# Side-chain changes in a nanobody designed against SecA

The target is a sequence from the Bacillaceae preprotein translocase subunit SecA.

Target sequence: MIVVHYIEKNVELLNQLLKNVPNEGDVIHIKGRKGTVLNVNPVNDKHVNVIVELEVIKKVQILAKDDKKRRR

Starting nanobody, numbered sequentially: QVQLQESGGGLVQPGGSLTLSCAASGYFEDISYFGWFRQAPGKENEGVAAIIVGDGSTTYADSVKGRFTISRDNAKDTVYLRMNSLKPEDTAIYYCASSHVVIVNRQEFEYWGQGTQVTVSS

A model of the two together, with the target as the first chain:
């Protein structure tokens, strides 16, 4: 079992204990965001840093207008 | 920690329908993936259906395609497995599973429920 640390822009998002380490190029979903694995960097025999690139979630597309029309 | 609680299992006749529910509690707001697994007596645990929270895409085992549907409610705390055209070979304990991170094409899950029994017999 390996502890995998998921890192975006030098910030650890979270870690998890996995049997199988992610591979570079894998498509992932983390914290509701889609992305890809850029790098897999072993730290030691029990810890791996996985660098990810995640899509940007645009808050501004959540409409600020009045919702009299039903949708959103 | 995320806690998962299955419900909705039971006894049904072949050809019948049943809907399983999985209620999530705890830190589930960051969950990226929910799935259903099953284990029949003497068999290995097998993946049945999964849903990716972010884009809503679903995957199914070949043995259940066209018969089972995974879905998630608007409150994001409950995941369902609608099972139609049930067969005796669908008899198993069904487990709900979830994870904060999922790698596409790998169904490894961090959190598991206790299971709910589904029995299909004439």
């Amino acid at each position: 079992m390996i502890v995998v640390h998921y890192i975006e822009k030098n910030v650890e998002l979270l870690n998890q204990l996995l049997k199988n380490v992610p591979n570079e190029g894998d498509v992932i979903h983390i914290k509701g965001r889609k992305g890809t694995v850029l790098n897999v960097n072993p730290v030691n025999d029990k810890h791996v840093n996985v660098i990810v690139e995640l899509e940007v979630i645009k808050k501004v597309q959540i409409l600020a207008k009045d919702d009299k029309k039903r949708r959103r | 920690q995320v806690q998962l609680q299955e419900s909705g299992g039971g006894l049904v006749q072949p050809g019948g329908s049943l809907t399983l529910s999985c209620a999530a509690s705890g830190y589930f707001e960051d969950i990226s993936y929910f799935g259903w697994f099953r284990q029949a007596p003497g068999k290995e645990n097998e993946g049945v259906a999964a849903i990716i929270v972010g884009d809503g895409s679903t995957t199914y085992a070949d043995s259940v395609k066209g018969r089972f549907t995974i879905s998630r409610d608007n409150a994001k705390d409950t995941v369902y497995l609608r099972m139609n055209s049930l067969k005796p070979e669908d008899t198993a304990i069904y487990y709900c599973a979830s994870s904060h991170v999922v790698i596409v094409n790998r169904q490894e899950f961090e959190y598991w429920g206790q299971g709910t029994q589904v029995t299909v017999s004439s």

All structures and binding outcomes below are computed predictions, not measurements.

## Round 1: S32A and R106S

S32A in CDR1 and R106S in CDR3 enter the starting nanobody, which has no reliable placement on the target. With these mutations, predicted binding holds about steady. The variant cannot be placed either, and the start remains the incumbent.

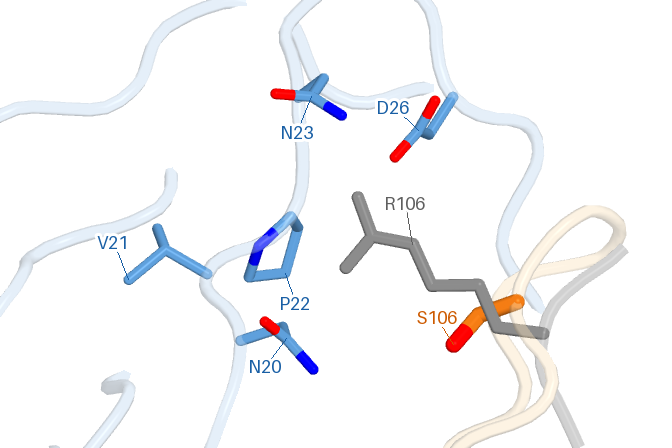
R106S near target N20, P22 and D26, with the old side chain gray, the new one orange and target residues blue. Dashes in these pictures mark polar contacts in a single prediction; only those that persist from model to model count as bonds in the text.

## Round 2: V102Y and R106L

V102Y and R106L alter CDR3, where no contacts can yet be assigned. The binder bearing them is predicted to engage the target far more tightly and becomes the incumbent.

A defined interface appears. Y102 lies against target H29, their backbones hydrogen-bonded, and L106 rests on target N20. CDR3 probably pairs with the edge of a target strand, though either mutation could be responsible.

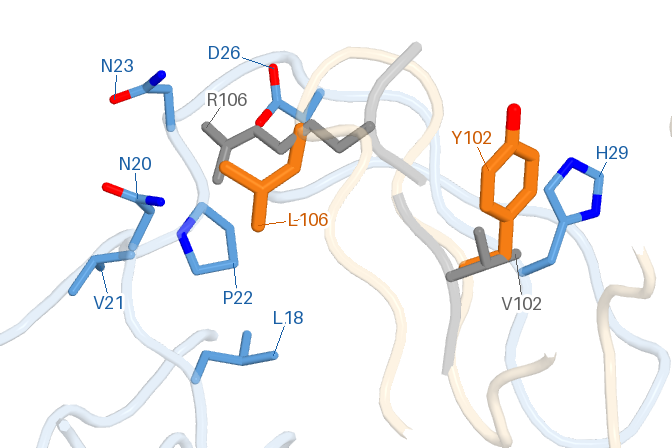
V102Y and R106L with target N20, P22 and H29.

## Round 3: V101H and Y102L

V101H replaces a valine nestled among target Y6, L14, Q16, I28 and I30, and Y102L removes the ring beside target H29. Modelled binding moves sharply downward from the incumbent's.

The binder loses its defined placement. Polar histidine may suit the largely hydrophobic patch poorly, and the missing tyrosine may also matter.

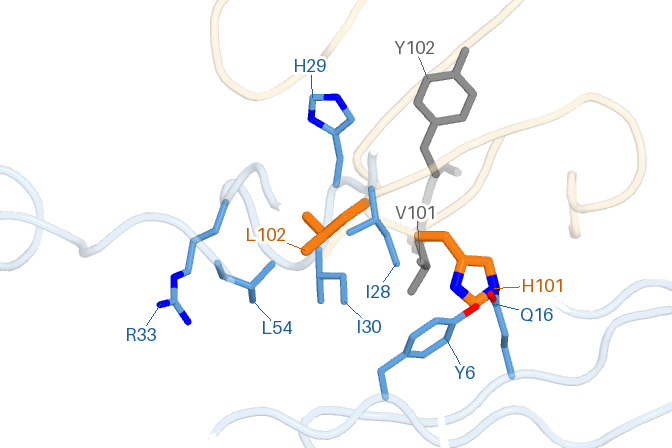
V101H and Y102L laid onto the earlier pose, with target Y6, I28, H29 and I30.

## Round 4: E108V and E110Q

E108V removes a CDR3 glutamate that touches target L18 and hydrogen-bonds to K19 and N20. E110Q neutralizes another, bonded to target Q16. Computationally, the variant compares very unfavorably with the incumbent.

No dependable complex emerges. Valine's side chain cannot accept hydrogen bonds, so an anchor on the target loop is plausibly lost, although E110Q may contribute.

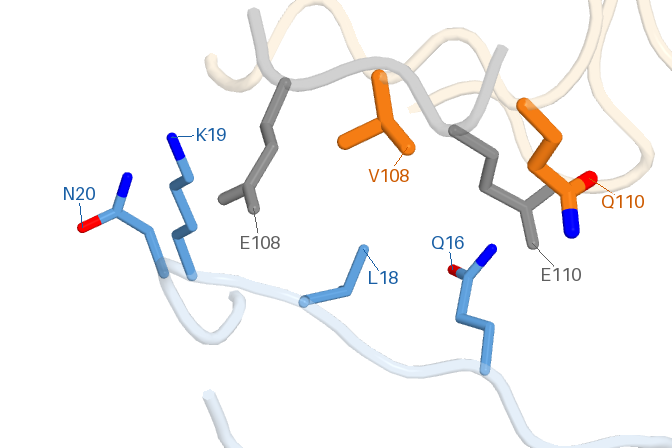
E108V and E110Q with target Q16, L18, K19 and N20.

## Round 5: I52W and L106N

I52W enlarges a CDR2 residue touching target H29, while L106N replaces the leucine on target N20. The predicted verdict is reduced binding.

W52 still meets H29, and binder S99 gains a hydrogen bond to target Q16, but N106 only grazes the loop around N20. Poorer nonpolar packing there is one possible cause.

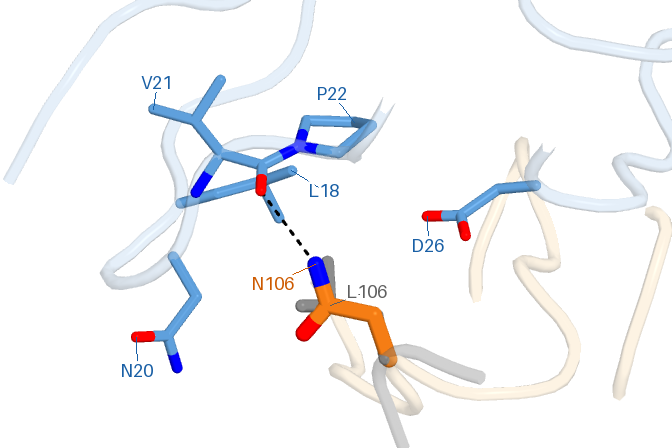
L106N with target N20, V21, P22 and D26.

## Round 6: F28W and V101Y

F28W changes a CDR1 residue without a persistent target contact, and V101Y replaces the valine in the hydrophobic patch. When both enter the incumbent, predicted binding declines steeply.

The complex is no longer well defined. As with histidine, a ring at 101 may be too bulky, though neither substitution is tested alone.

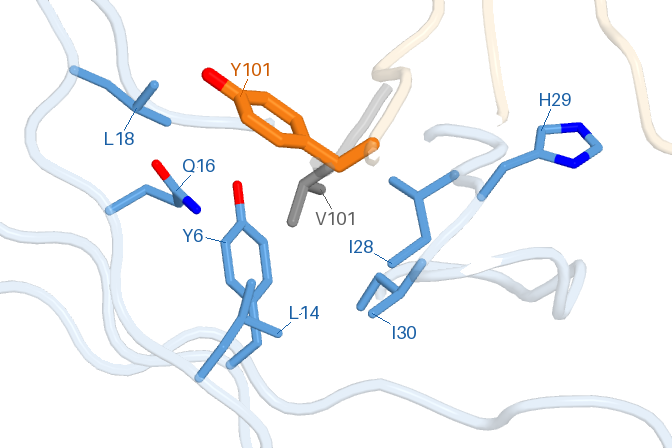
V101Y with target Y6, L14, Q16, I28 and I30.

## Round 7: Y102R and V104S

Y102R and V104S change residues that lie against target H29 and V27, respectively, and pair with their backbones. This binder is expected to engage far less tightly than the incumbent.

Both backbone pairings survive, and new hydrogen bonds reach target Q16, D26 and V27, so the contacts do not explain the loss. Nonpolar surface may matter along this strand.

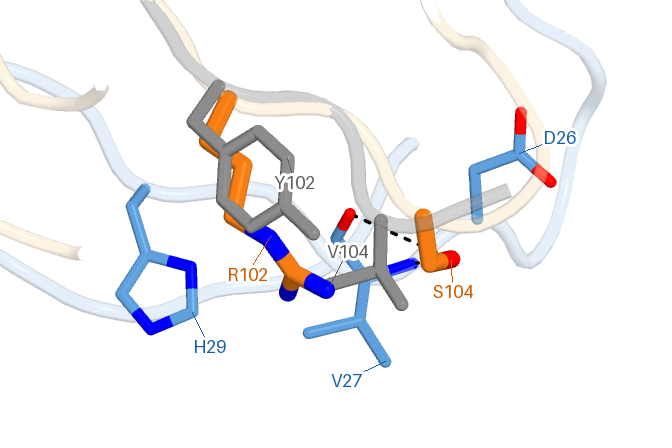
Y102R and V104S with target D26, V27 and H29.

## Round 8: N105Y and L106I

N105Y replaces a CDR3 asparagine that brushes target D26, and L106I reshapes the side chain on target N20. Relative to the incumbent, modelled binding moves downward.

Y105 hydrogen-bonds to target N23 and D26, and I106 touches N20 and P22. However, binder V104 leaves target V27, and E108 loses its bond to the N20 backbone. These losses may outweigh the gains here and elsewhere.

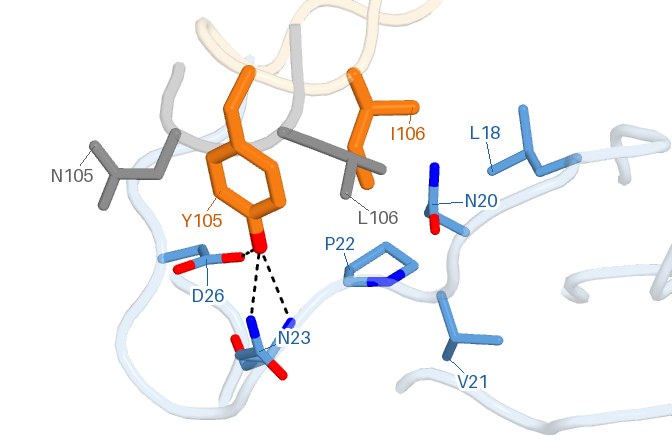
N105Y and L106I with target N20, P22, N23 and D26.

## Round 9: V104P and N105S

V104P replaces the valine paired with target V27, and N105S shortens the residue skimming target D26. Computationally, the variant binds favorably compared with the incumbent and takes its place.

P104 still touches V27, although the backbone hydrogen bond is gone. S105 hydrogen-bonds to D26, and binder I103 reaches target Y6. Proline may stiffen CDR3 in a useful shape while serine supplies a compact polar contact.

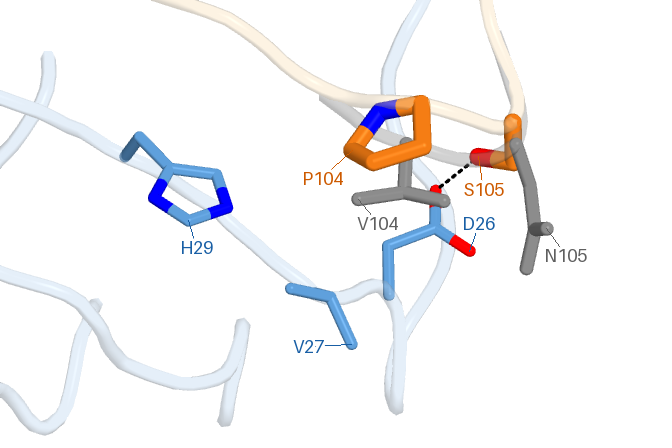
V104P and N105S with target D26, V27 and H29.

## Round 10: D30N and Y102F

D30N neutralizes the CDR1 aspartate salt-bridged to target K31, and Y102F removes the hydroxyl from the ring on target H29. The computed verdict is weaker binding than the incumbent's.

N30 still touches K31 without the salt bridge, and F102 keeps the tyrosine's contacts. Despite new bonds to the target backbone at K31 and G32, the lost charge seems costly, though the hydroxyl may count too.

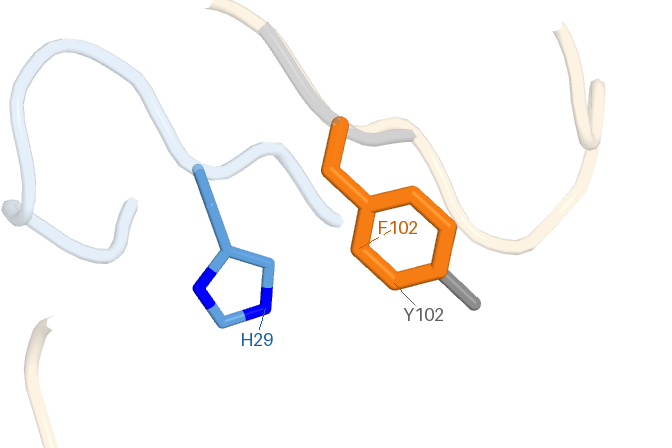
Y102F with target H29.

## Round 11: G54L and H100D

G54L adds a side chain where CDR2 just reaches target G32. H100D replaces a CDR3 histidine in faint contact with target L14 and H29 through K31. With both introduced, predicted binding improves, and the variant becomes the incumbent.

Binder L54 lies across target H29, G32 and K34, while binder I52 leaves H29. D100 touches L14 and forms a salt bridge with target R72. Added packing and charge pairing could each help.

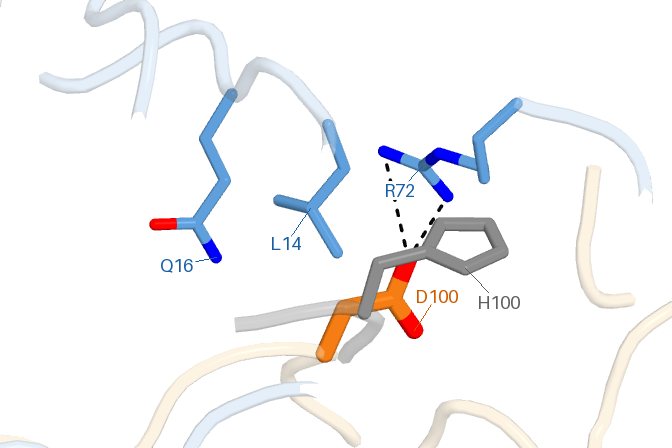
H100D with target L14, Q16 and R72.

## Round 12: S32A and S99D

S32A replaces a serine hydrogen-bonded to the backbone of target H29, and S99D changes one bonded to target Q16. The resulting binder is predicted to hold the target much less tightly than the incumbent does.

D99 keeps its bond, but A32 scarcely meets H29, and binder D30 parts from target K31. The S32 hydroxyl may position CDR1, and another negative charge beside D100 may be unfavorable.

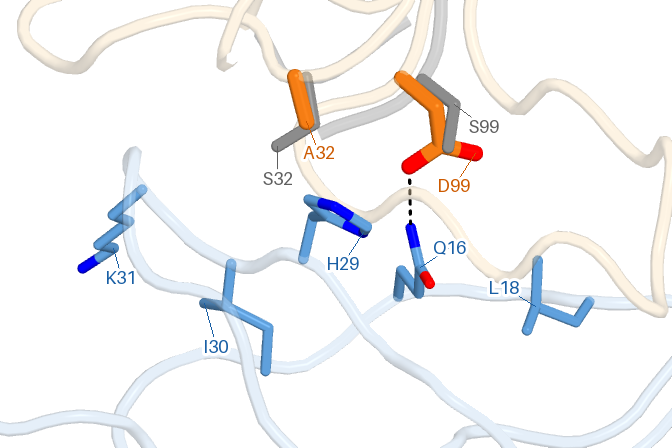
S32A and S99D with target Q16, H29 and K31.

## Round 13: S32G and Y102F

S32G and Y102F trim residues that both touch target H29. Modelled binding falls far below the incumbent's.

G32 has no lasting contact, whereas F102 retains its packing and backbone bond. This again suggests a role for the serine, without isolating it.

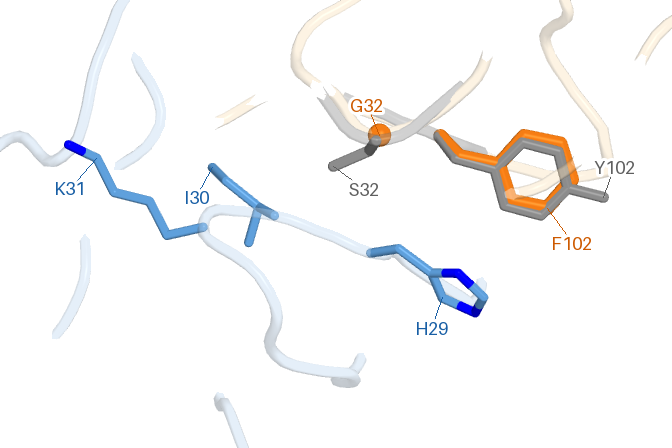
S32G and Y102F with target H29, I30 and K31.

## Round 14: D30S and L106D

D30S removes the salt-bridge partner of target K31, and L106D replaces the leucine now resting on target N20 and P22. In the calculation, binding compares very poorly with the incumbent's.

Neither new residue keeps hold of the target, and the binder shifts. Both charge pairing and nonpolar packing are lost, and target D26 may also repel D106.

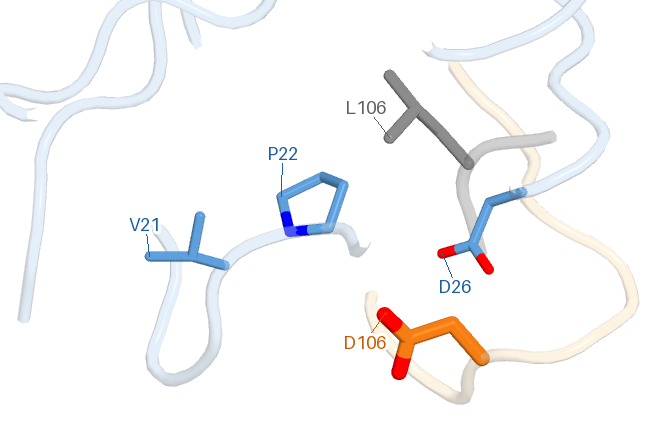
L106D with target V21, P22 and D26, the old binder laid onto the new pose.

## Round 15: D100E and Y102F

D100E lengthens the acid contacting target L14 and R72, and Y102F again alters the ring on target H29. The predicted verdict is greatly reduced binding.

E100 makes only glancing contacts and no salt bridge, while binder L54 loses target H29 and K34. Aspartate's shorter reach may be important. F102 keeps its contacts, yet every variant containing it fares worse, so it may share the cost.

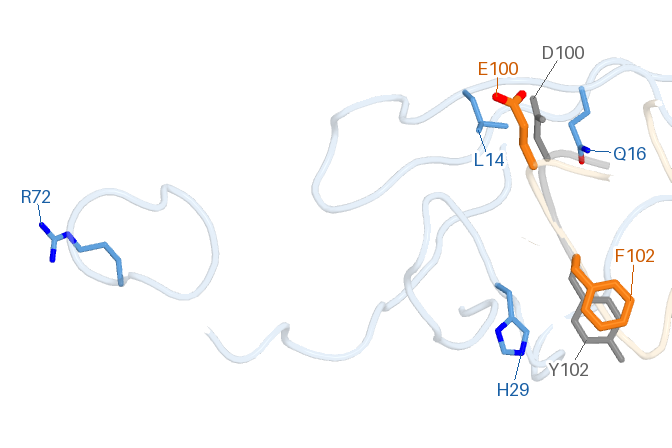
D100E and Y102F with target L14, H29 and R72.

## Round 16: S105Y and E110Y

S105Y and E110Y replace residues hydrogen-bonded to target D26 and Q16, respectively. When they enter the incumbent, computed binding declines sharply.

Y105 finds no stable partner, Y110 touches Q16 without bonding, and binder S32 switches its bond from the backbone of target H29 to that of K31. The rings probably fit these polar sites poorly in this design.

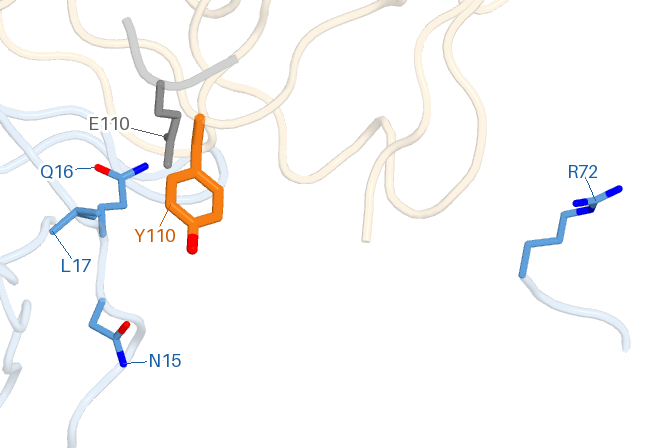
E110Y with target N15, Q16, L17 and R72.

## What the predictions favor

The best design comes from round 11 and is predicted to bind far better than the start, with a confidently modelled interface. It carries G54L, H100D, V102Y, V104P, N105S and R106L.

Final sequence: QVQLQESGGGLVQPGGSLTLSCAASGYFEDISYFGWFRQAPGKENEGVAAIIVLDGSTTYADSVKGRFTISRDNAKDTVYLRMNSLKPEDTAIYYCASSDVYIPSLQEFEYWGQGTQVTVSS

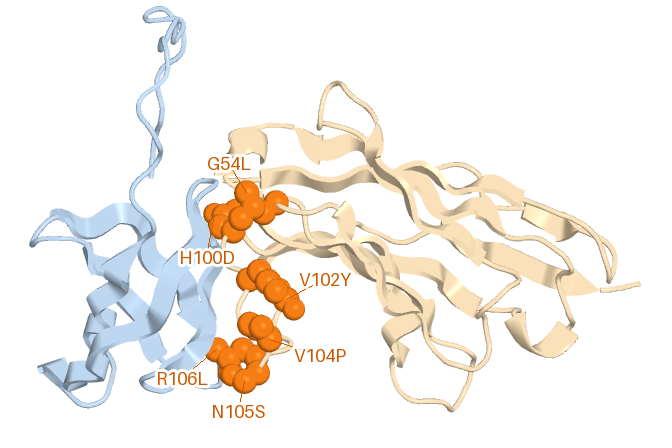
The final complex, with the target pale blue, the binder pale orange and side chains differing from the start as orange spheres.

Because the mutations come in pairs, individual preferences are inferences. The predictions favor a CDR3 running along the target strand from V27 to I30, with compact, nonpolar V101 in the hydrophobic patch, Y102 against H29, I103 against I28 and P104 against V27. Leucines suit binder position 54, near target H29 and K34, and position 106, on target N20 and P22.

Around this core, they favor aspartates at 30 and 100 for target K31 and R72, serines at 32 and 105 for the H29 backbone and D26, and glutamates at 108 and 110 for the K19–N20 loop and Q16. They argue against rings at 101, replacing Y102, polar residues at 106, and removing or resizing these polar anchors, even when new hydrogen bonds appear elsewhere.